# Fitting a helical minibinder to a DUF5605 domain

This site mixes nonpolar side chains with charged groups and exposed backbone. A binder has to cover the greasy surface while compensating any polar group that it cuts off from water. The target is a DUF5605 domain-containing protein from the Terrabacteria group, and the binder is a 67-residue minibinder that meets it with two helices.

Target sequence: MNPEEVLWWSKGGKLTGSSPDRIAFLRRIVEESPGGVLDPLPSDWDVPCAGVKDDYYLYYFGFNQPKFRNMNRKAGIHYRVEIIDTWNMTVETLPGTYEGSFRIELPGTQYMAVRLTRAVS

Starting binder: MKSKSERKEEFLEFLRMMFQMVFTELGIQMKKNDGDSREELEEELEEYEEEADEFIEEQAEKWDKKH

In silico complex, binder last:
Amino acid sequence: MNPEEVLWWSKGGKLTGSSPDRIAFLRRIVEESPGGVLDPLPSDWDVPCAGVKDDYYLYYFGFNQPKFRNMNRKAGIHYRVEIIDTWNMTVETLPGTYEGSFRIELPGTQYMAVRLTRAVS
Amino acid sequence: MKSKSERKEEFLEFLRMMFQMVFTELGIQMKKNDGDSREELEEELEEYEEEADEFIEEQAEKWDKKH
């Protein structure tokens, strides 16, 4: 679905009537965590992190416009990495899994989030 | 080490940050608009605030039950 089919202003998203969809999108991201709640976690980056230690990390960049971030995790835990655009309400799953030290490329726009979810296998 | 109360408040503030983008964008549009368009934006903002507050209260209750 092309979200621009409902756009009538420059930021990507329908101004009137879009807030219930945005709230539902953000609810879903939070409720998809293990146990349905998050804890604040230490963040190696310049933005807050919430999640469940080792299992789920959600970083929210707010007004920042990140082009990339370097992640440093202990080897032996593999993560699925998702790039989340909270304004356009999209989730992009990066191919494969990641462990240890890796670089995450980001689009350089506002309202981005990054989600790491522990891979089962 | 942070107390249980401090951790709860940090979690709730994290949620508030995620909802702040809509408040920011609607506020920008209200400043650009006047008359009927502004009134529609004010109503949308009020509905958003109510729904966001309800979700945050739900999450605070879930957090307490898990902790």

All structures and binding changes here are computed predictions, not laboratory observations. Each round mutates the working design, the best so far, and is compared with it. Residues belong to the binder unless identified as the target's.

## Helix 1 and the near end of helix 2

Round 1. F11 rests on target L38, and M17 on target P48 and Y60. Do F11Y and M17Q together weaken or strengthen binding?

Result: They strengthen predicted binding, and both are kept. Y11 reaches target V37, L38 and A50, while Q17 only grazes its old partners. The binder shifts, gaining a hydrogen bond from Q59 to the backbone of target G36 and losing salt bridges from R7 and K62. Broader packing may help, but neither mutation is tested alone.

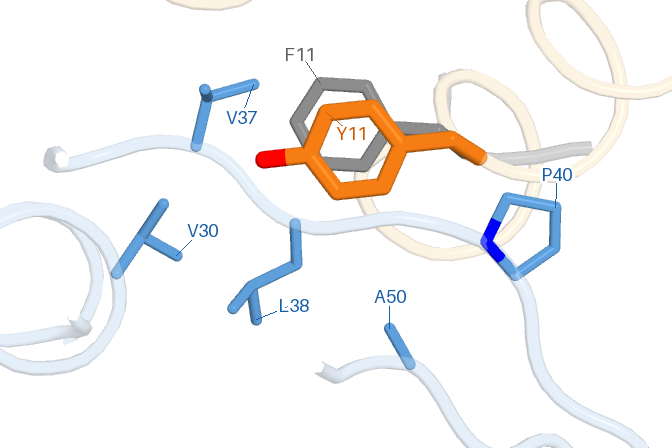
F11Y, old side chain gray and new orange, with target V37, L38 and A50 in blue. Only one of the repeated predictions is pictured each time, with dashes for its possible hydrogen bonds; the description keeps to bonds found in a majority of the models.

Round 2. S37 has no lasting contact with the target. Would ordering S37D give a better binder?

Result: No, an equivalent one is predicted, so S37 stays. The aspartate also finds no steady partner, which probably explains why its charge matters little.

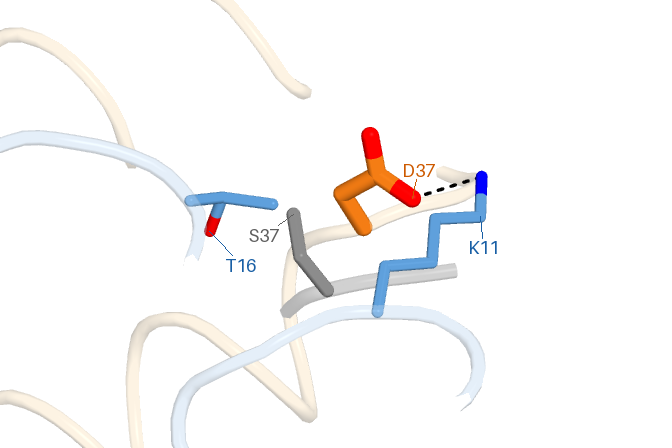
S37D with target K11 and T16.

Round 3. M21 lies against target R22, T86, W87 and Y111, E40 has no steady partner, and Y48 touches target I23. Does combining M21V, E40Q and Y48D enhance binding?

Result: Yes, it enhances modelled binding, and all three join the working design. V21 retains target R22, W87 and Y111, and Q40 brushes target T16. D48 still touches target I23, and both D48 and E44 now hydrogen-bond to target S19. Carboxylates suit a serine hydroxyl, a plausible source of the gain, though the mutations share the credit.

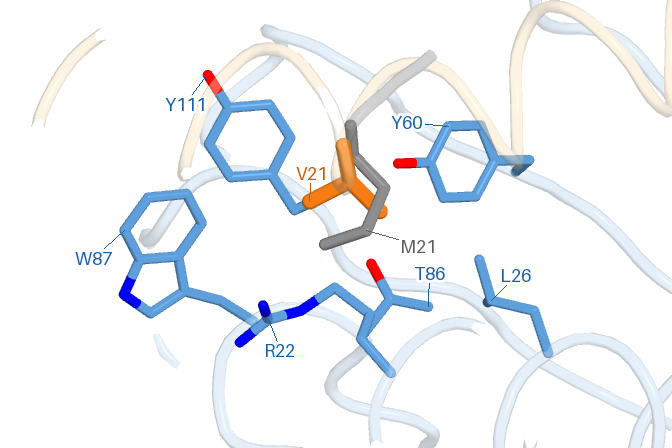
M21V among target R22, T86, W87 and Y111.

Round 4. S37 and E47 lack steady contacts, while E51 leans on target I23. Do S37E, E47K and E51S weaken or strengthen binding?

Result: Neither; predicted binding is steady, and none is kept. E37 and K47 remain unengaged, and the short S51 hardly reaches target I23, suggesting that this contact is dispensable.

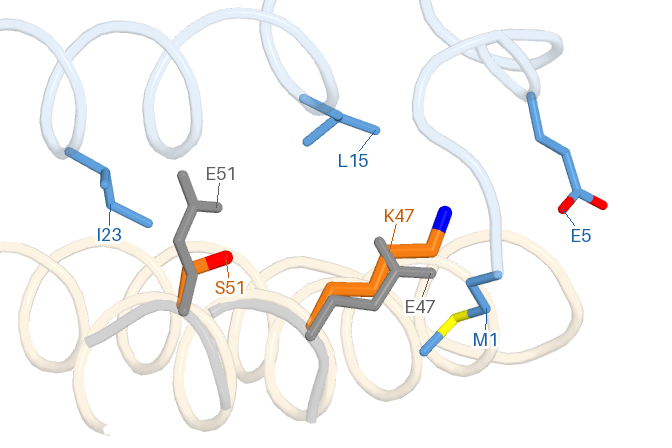
E47K and E51S with target M1, E5, L15 and I23.

## The target's strands and neighboring loop

Round 5. F14 nestles among target P48, C49, A50, L58 and Y60, and E51 meets target I23. Would F14Y with E51Q make a better binder?

Result: No, the computed binder is equivalent, and the working design stands. Both residues hold their partners, and Y14 adds a hydrogen bond to the backbone of target L58. The cost of dehydrating a hydroxyl, or packing lost at R7, Y11 and L15, may cancel that benefit.

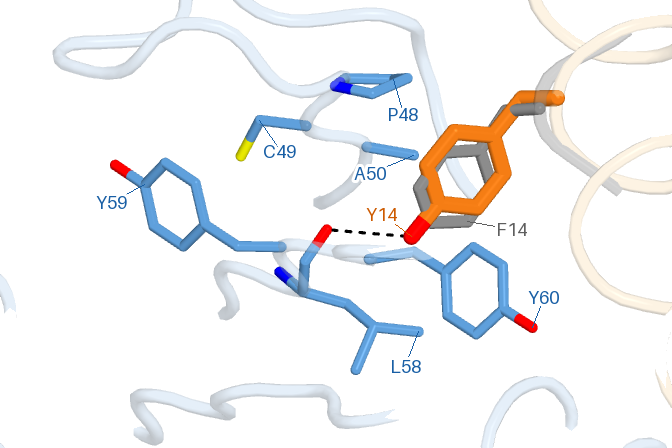
F14Y with target P48, C49, A50, L58 and Y60.

Round 6. K66 lies along target V37 and forms a salt bridge with target D39. Does K66W enhance binding?

Result: No, it reduces predicted binding and is dropped. W66 covers target G35 and V37 but cannot form the salt bridge, and Y11 and L15 lose contact with target A50 and V30, respectively. The bulky ring may fit poorly against this loop.

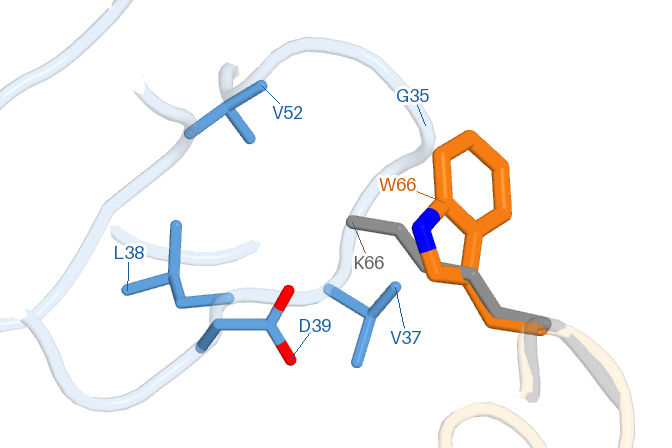
K66W beside target G35, V37 and D39.

Round 7. Y11 spans target V37, L38 and A50, while K66 meets target V37 and D39. Do Y11L and K66L weaken or strengthen binding?

Result: Neither; modelled binding holds, and Y11 and K66 remain. L11 touches only target L38, and L66 only target V37. R7 picks up a salt bridge to target D39, perhaps compensating. Losing the lysine's charge is therefore not always costly, and may not alone explain K66W.

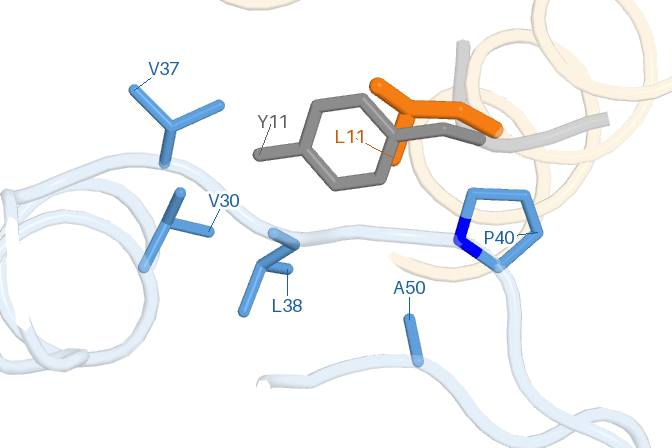
Y11L near target V37, L38 and A50.

## The target's helical face and its flanks

Round 8. F19 sits against target L26, and Q59 hydrogen-bonds to the backbone of target G36. Would ordering F19V with Q59L give a better binder?

Result: No, a far worse one is predicted, and both are discarded. V19 scarcely reaches target L26. L59 touches target V30 but gives up the hydrogen bond, and Y11 and L15 lose packing. A gap left by the missing ring, an unpaired backbone group, or both could be responsible.

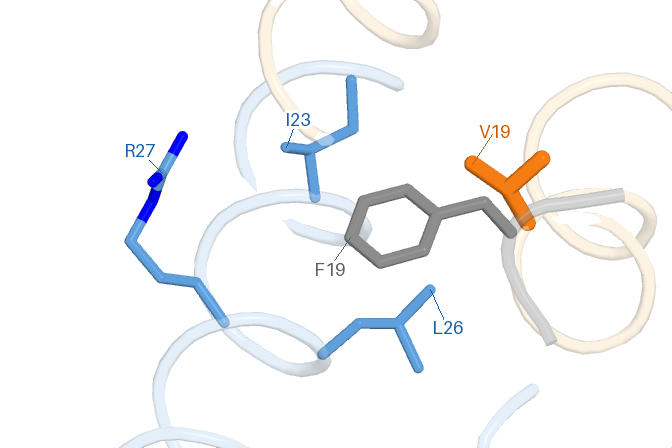
F19V facing target I23, L26 and R27.

Round 9. M18 contacts target Y60. Does M18L enhance binding?

Result: No, predicted binding is essentially unaltered, so M18 stays. Leucine keeps target Y60 and adds target L26. Either of these similarly sized nonpolar side chains seems to fill the space adequately.

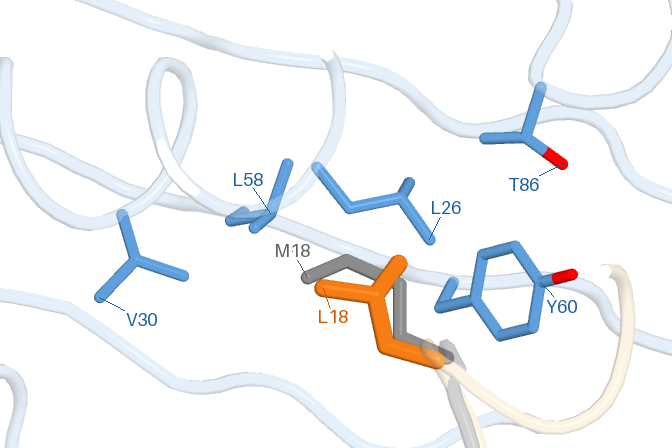
M18L with target L26 and Y60.

Round 10. F19 touches target L26, while the binder's own L26 touches target S19. Do F19R and L26A weaken or strengthen binding?

Result: They weaken computed binding and are not kept. Both new residues make only glancing contact, and E44 and D48 lose their hydrogen bonds to target S19. A charged arginine probably suits this nonpolar patch poorly. Both replacements of F19 accompany losses, although each comes with a second mutation.

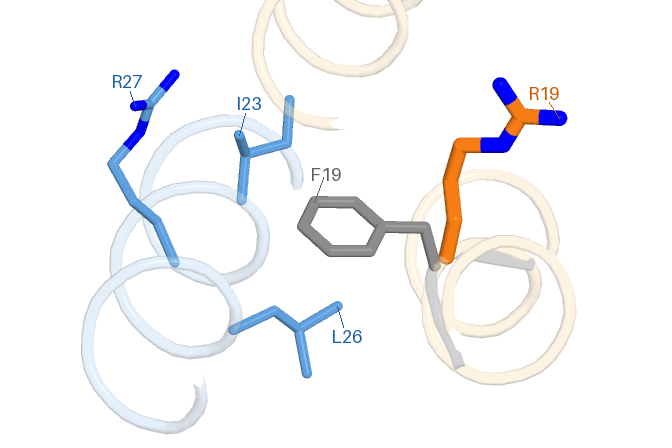
F19R facing target I23, L26 and R27.

## The polar rim

Round 11. H67, at the binder's tail, hydrogen-bonds to target D39. Would H67K make a better binder?

Result: No, an equivalent binder is expected, and H67 is retained. K67 forms a salt bridge with the same aspartate. At a chain end, mobility and surrounding water may leave an ion pair worth little more than a hydrogen bond.

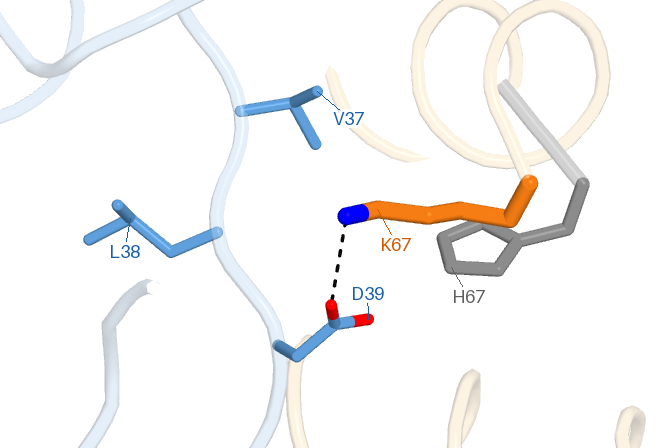
H67K with target V37, L38 and D39.

Round 12. E58 forms a salt bridge with target R27 but also sits near the negative target E31. Does E58Q enhance binding?

Result: No, modelled binding is about the same, and E58 stays. The neutral Q58 only brushes target R27. Removing an attraction and a repulsion together plausibly balances out.

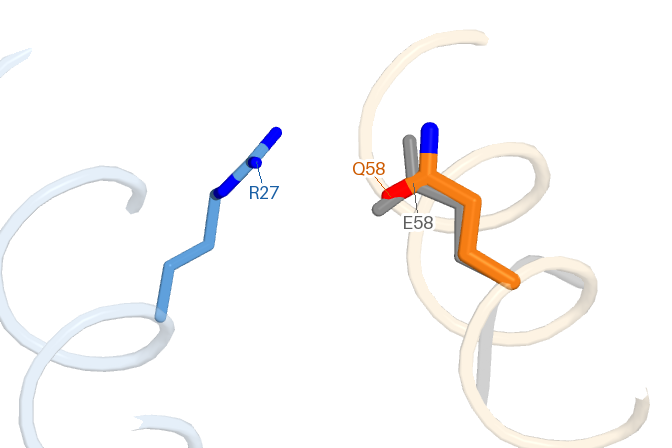
E58Q beside target R27.

Round 13. T24 lightly touches target F63, W87 and Y111. Does T24D weaken or strengthen binding?

Result: It strengthens predicted binding and enters the working design. D24 rests against target Y111 and hydrogen-bonds to it. This single mutation owns the gain, probably because a carboxylate is a good acceptor for the tyrosine hydroxyl, turning a loose contact into a specific one.

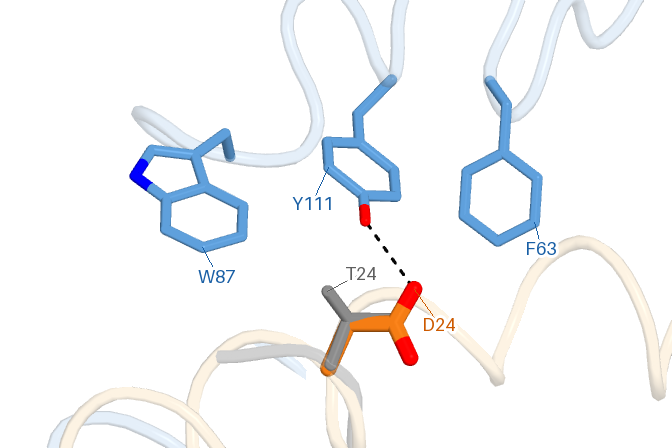
T24D with target F63, W87 and Y111.

## Helix 2 and the connecting loop

Round 14. A52 makes no steady contact with the target. Would ordering A52I give a better binder?

Result: Yes, a better binder is predicted, and A52I is carried forward. I52 reaches target I23, and F19 gains contact with target R27, though Y11 loses a hydrogen bond to the backbone of target L38. The larger branched side chain likely buries nonpolar surface that alanine cannot reach.

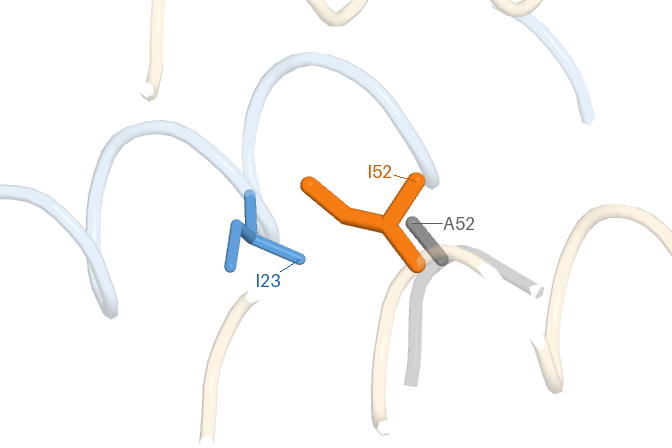
A52I with target I23.

Round 15. D34, in the loop between the helices, has no regular target partner. Does D34S enhance binding?

Result: No, computed binding is unaltered, and D34 remains. Serine is also out of reach, so the lost charge presumably has little to act on.

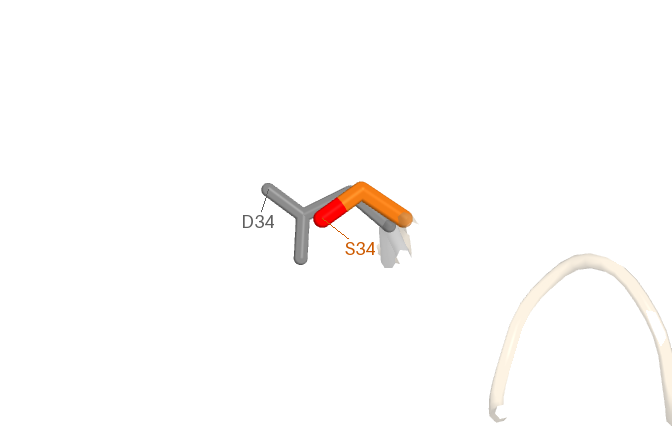
D34S, with no target residue close enough to draw.

Round 16. E61 sits on helix 2 without a lasting target contact. Does E61D weaken or strengthen binding?

Result: Neither; the prediction is steady, and E61 stays. Aspartate keeps the charge on a shorter side chain and likewise finds no partner.

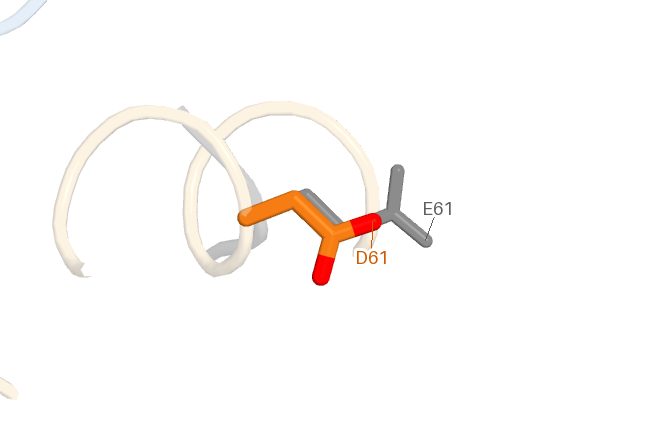
E61D, with no target residue near enough to show.

## Along the face of helix 1

Round 17. In the working design, Q29 has no steady target contact. Would Q29L make a better binder?

Result: No, the modelled binder is equivalent, and the mutation is set aside. L29 meets target W8, E25 moves from target R22 to target G17 and S18, and V21 loses target T86. These exchanges appear to offset each other.

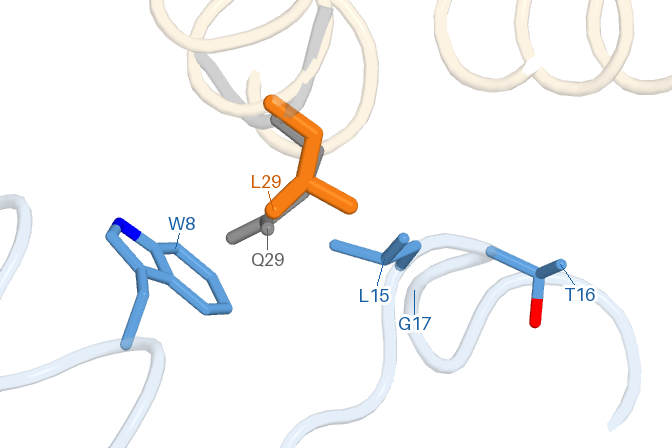
Q29L with target W8, L15, T16 and G17, the old binder overlaid on the new pose.

Round 18. M18 now touches target L26 and Y60, and H67 hydrogen-bonds to target D39. Does M18L with H67N enhance binding?

Result: No, predicted binding barely changes, and neither is adopted. L18 keeps both partners, while N67 only skims target D39, which gains a salt bridge from R7. Leucine again seems an adequate substitute, and the tail's hydrogen bond looks replaceable.

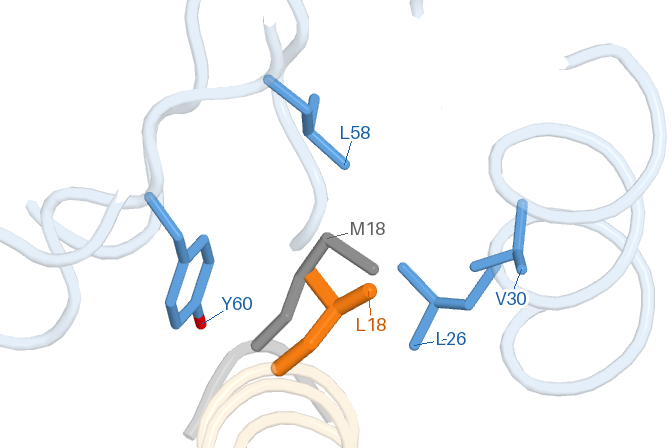
M18L among target L26, V30, L58 and Y60.

Round 19. F14 contacts target P48, C49, A50, L58 and Y60, and V21 contacts target R22, T86, W87 and Y111. Do F14H and V21Y weaken or strengthen binding?

Result: They greatly weaken predicted binding and are rejected. H14 loses target L58 and Y60. Y21 keeps its neighbors and adds target L26 and a hydrogen bond to the backbone of target T86, but Y11, M18 and F19 lose some packing. The smaller, more polar histidine may underfill its site, or the tyrosine may crowd the interface; the pair cannot separate these causes.

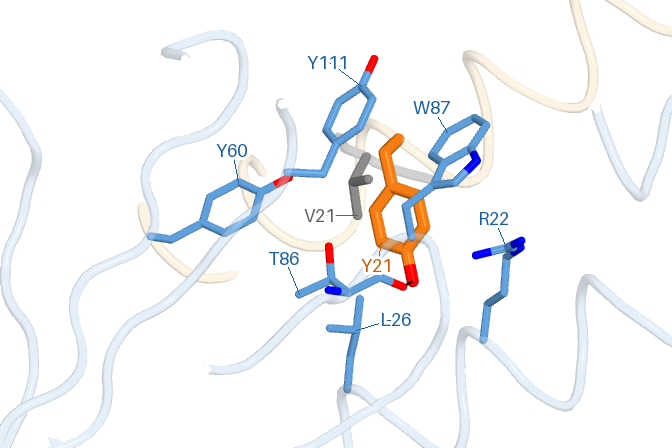
V21Y among target R22, L26, T86, W87 and Y111.

## The whole interface

The best design comes from round 14 and carries F11Y, M17Q, M21V, T24D, E40Q, Y48D and A52I. It is predicted to bind far better than the start, with a confidently modelled interface.

Final binder: MKSKSERKEEYLEFLRQMFQVVFDELGIQMKKNDGDSREQLEEELEEDEEEIDEFIEEQAEKWDKKH

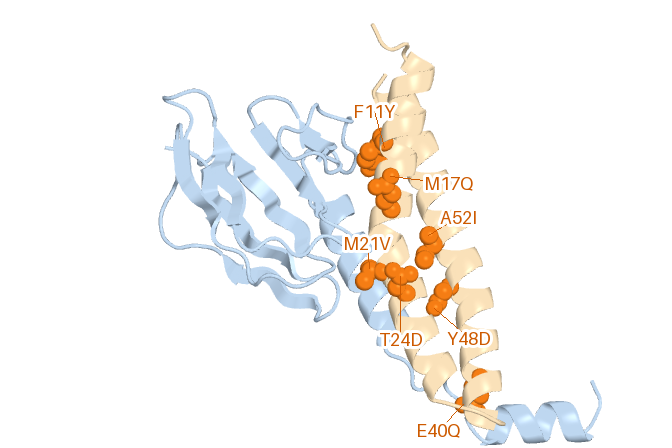
The final complex, target pale blue and binder pale orange, with mutated side chains as orange spheres.

The predictions favor a nonpolar core: phenylalanine or tyrosine at 14 against the target's strands, methionine or leucine at 18, F19 on the target's helix, and I52 against target I23. Tyrosine at 11 and a compact valine at 21 fit well, though their support comes from combined mutations.

Around that core, they favor hydrogen-bonding side chains: D24 for target Y111, E44 and D48 for target S19, and Q59 for the backbone of target G36. Changes at 34, 37, 47 and 61 offer little. They argue against tryptophan at 66 and, less certainly because the mutations are paired, against histidine at 14, a small or charged residue at 19, tyrosine at 21, alanine at 26 and leucine at 59.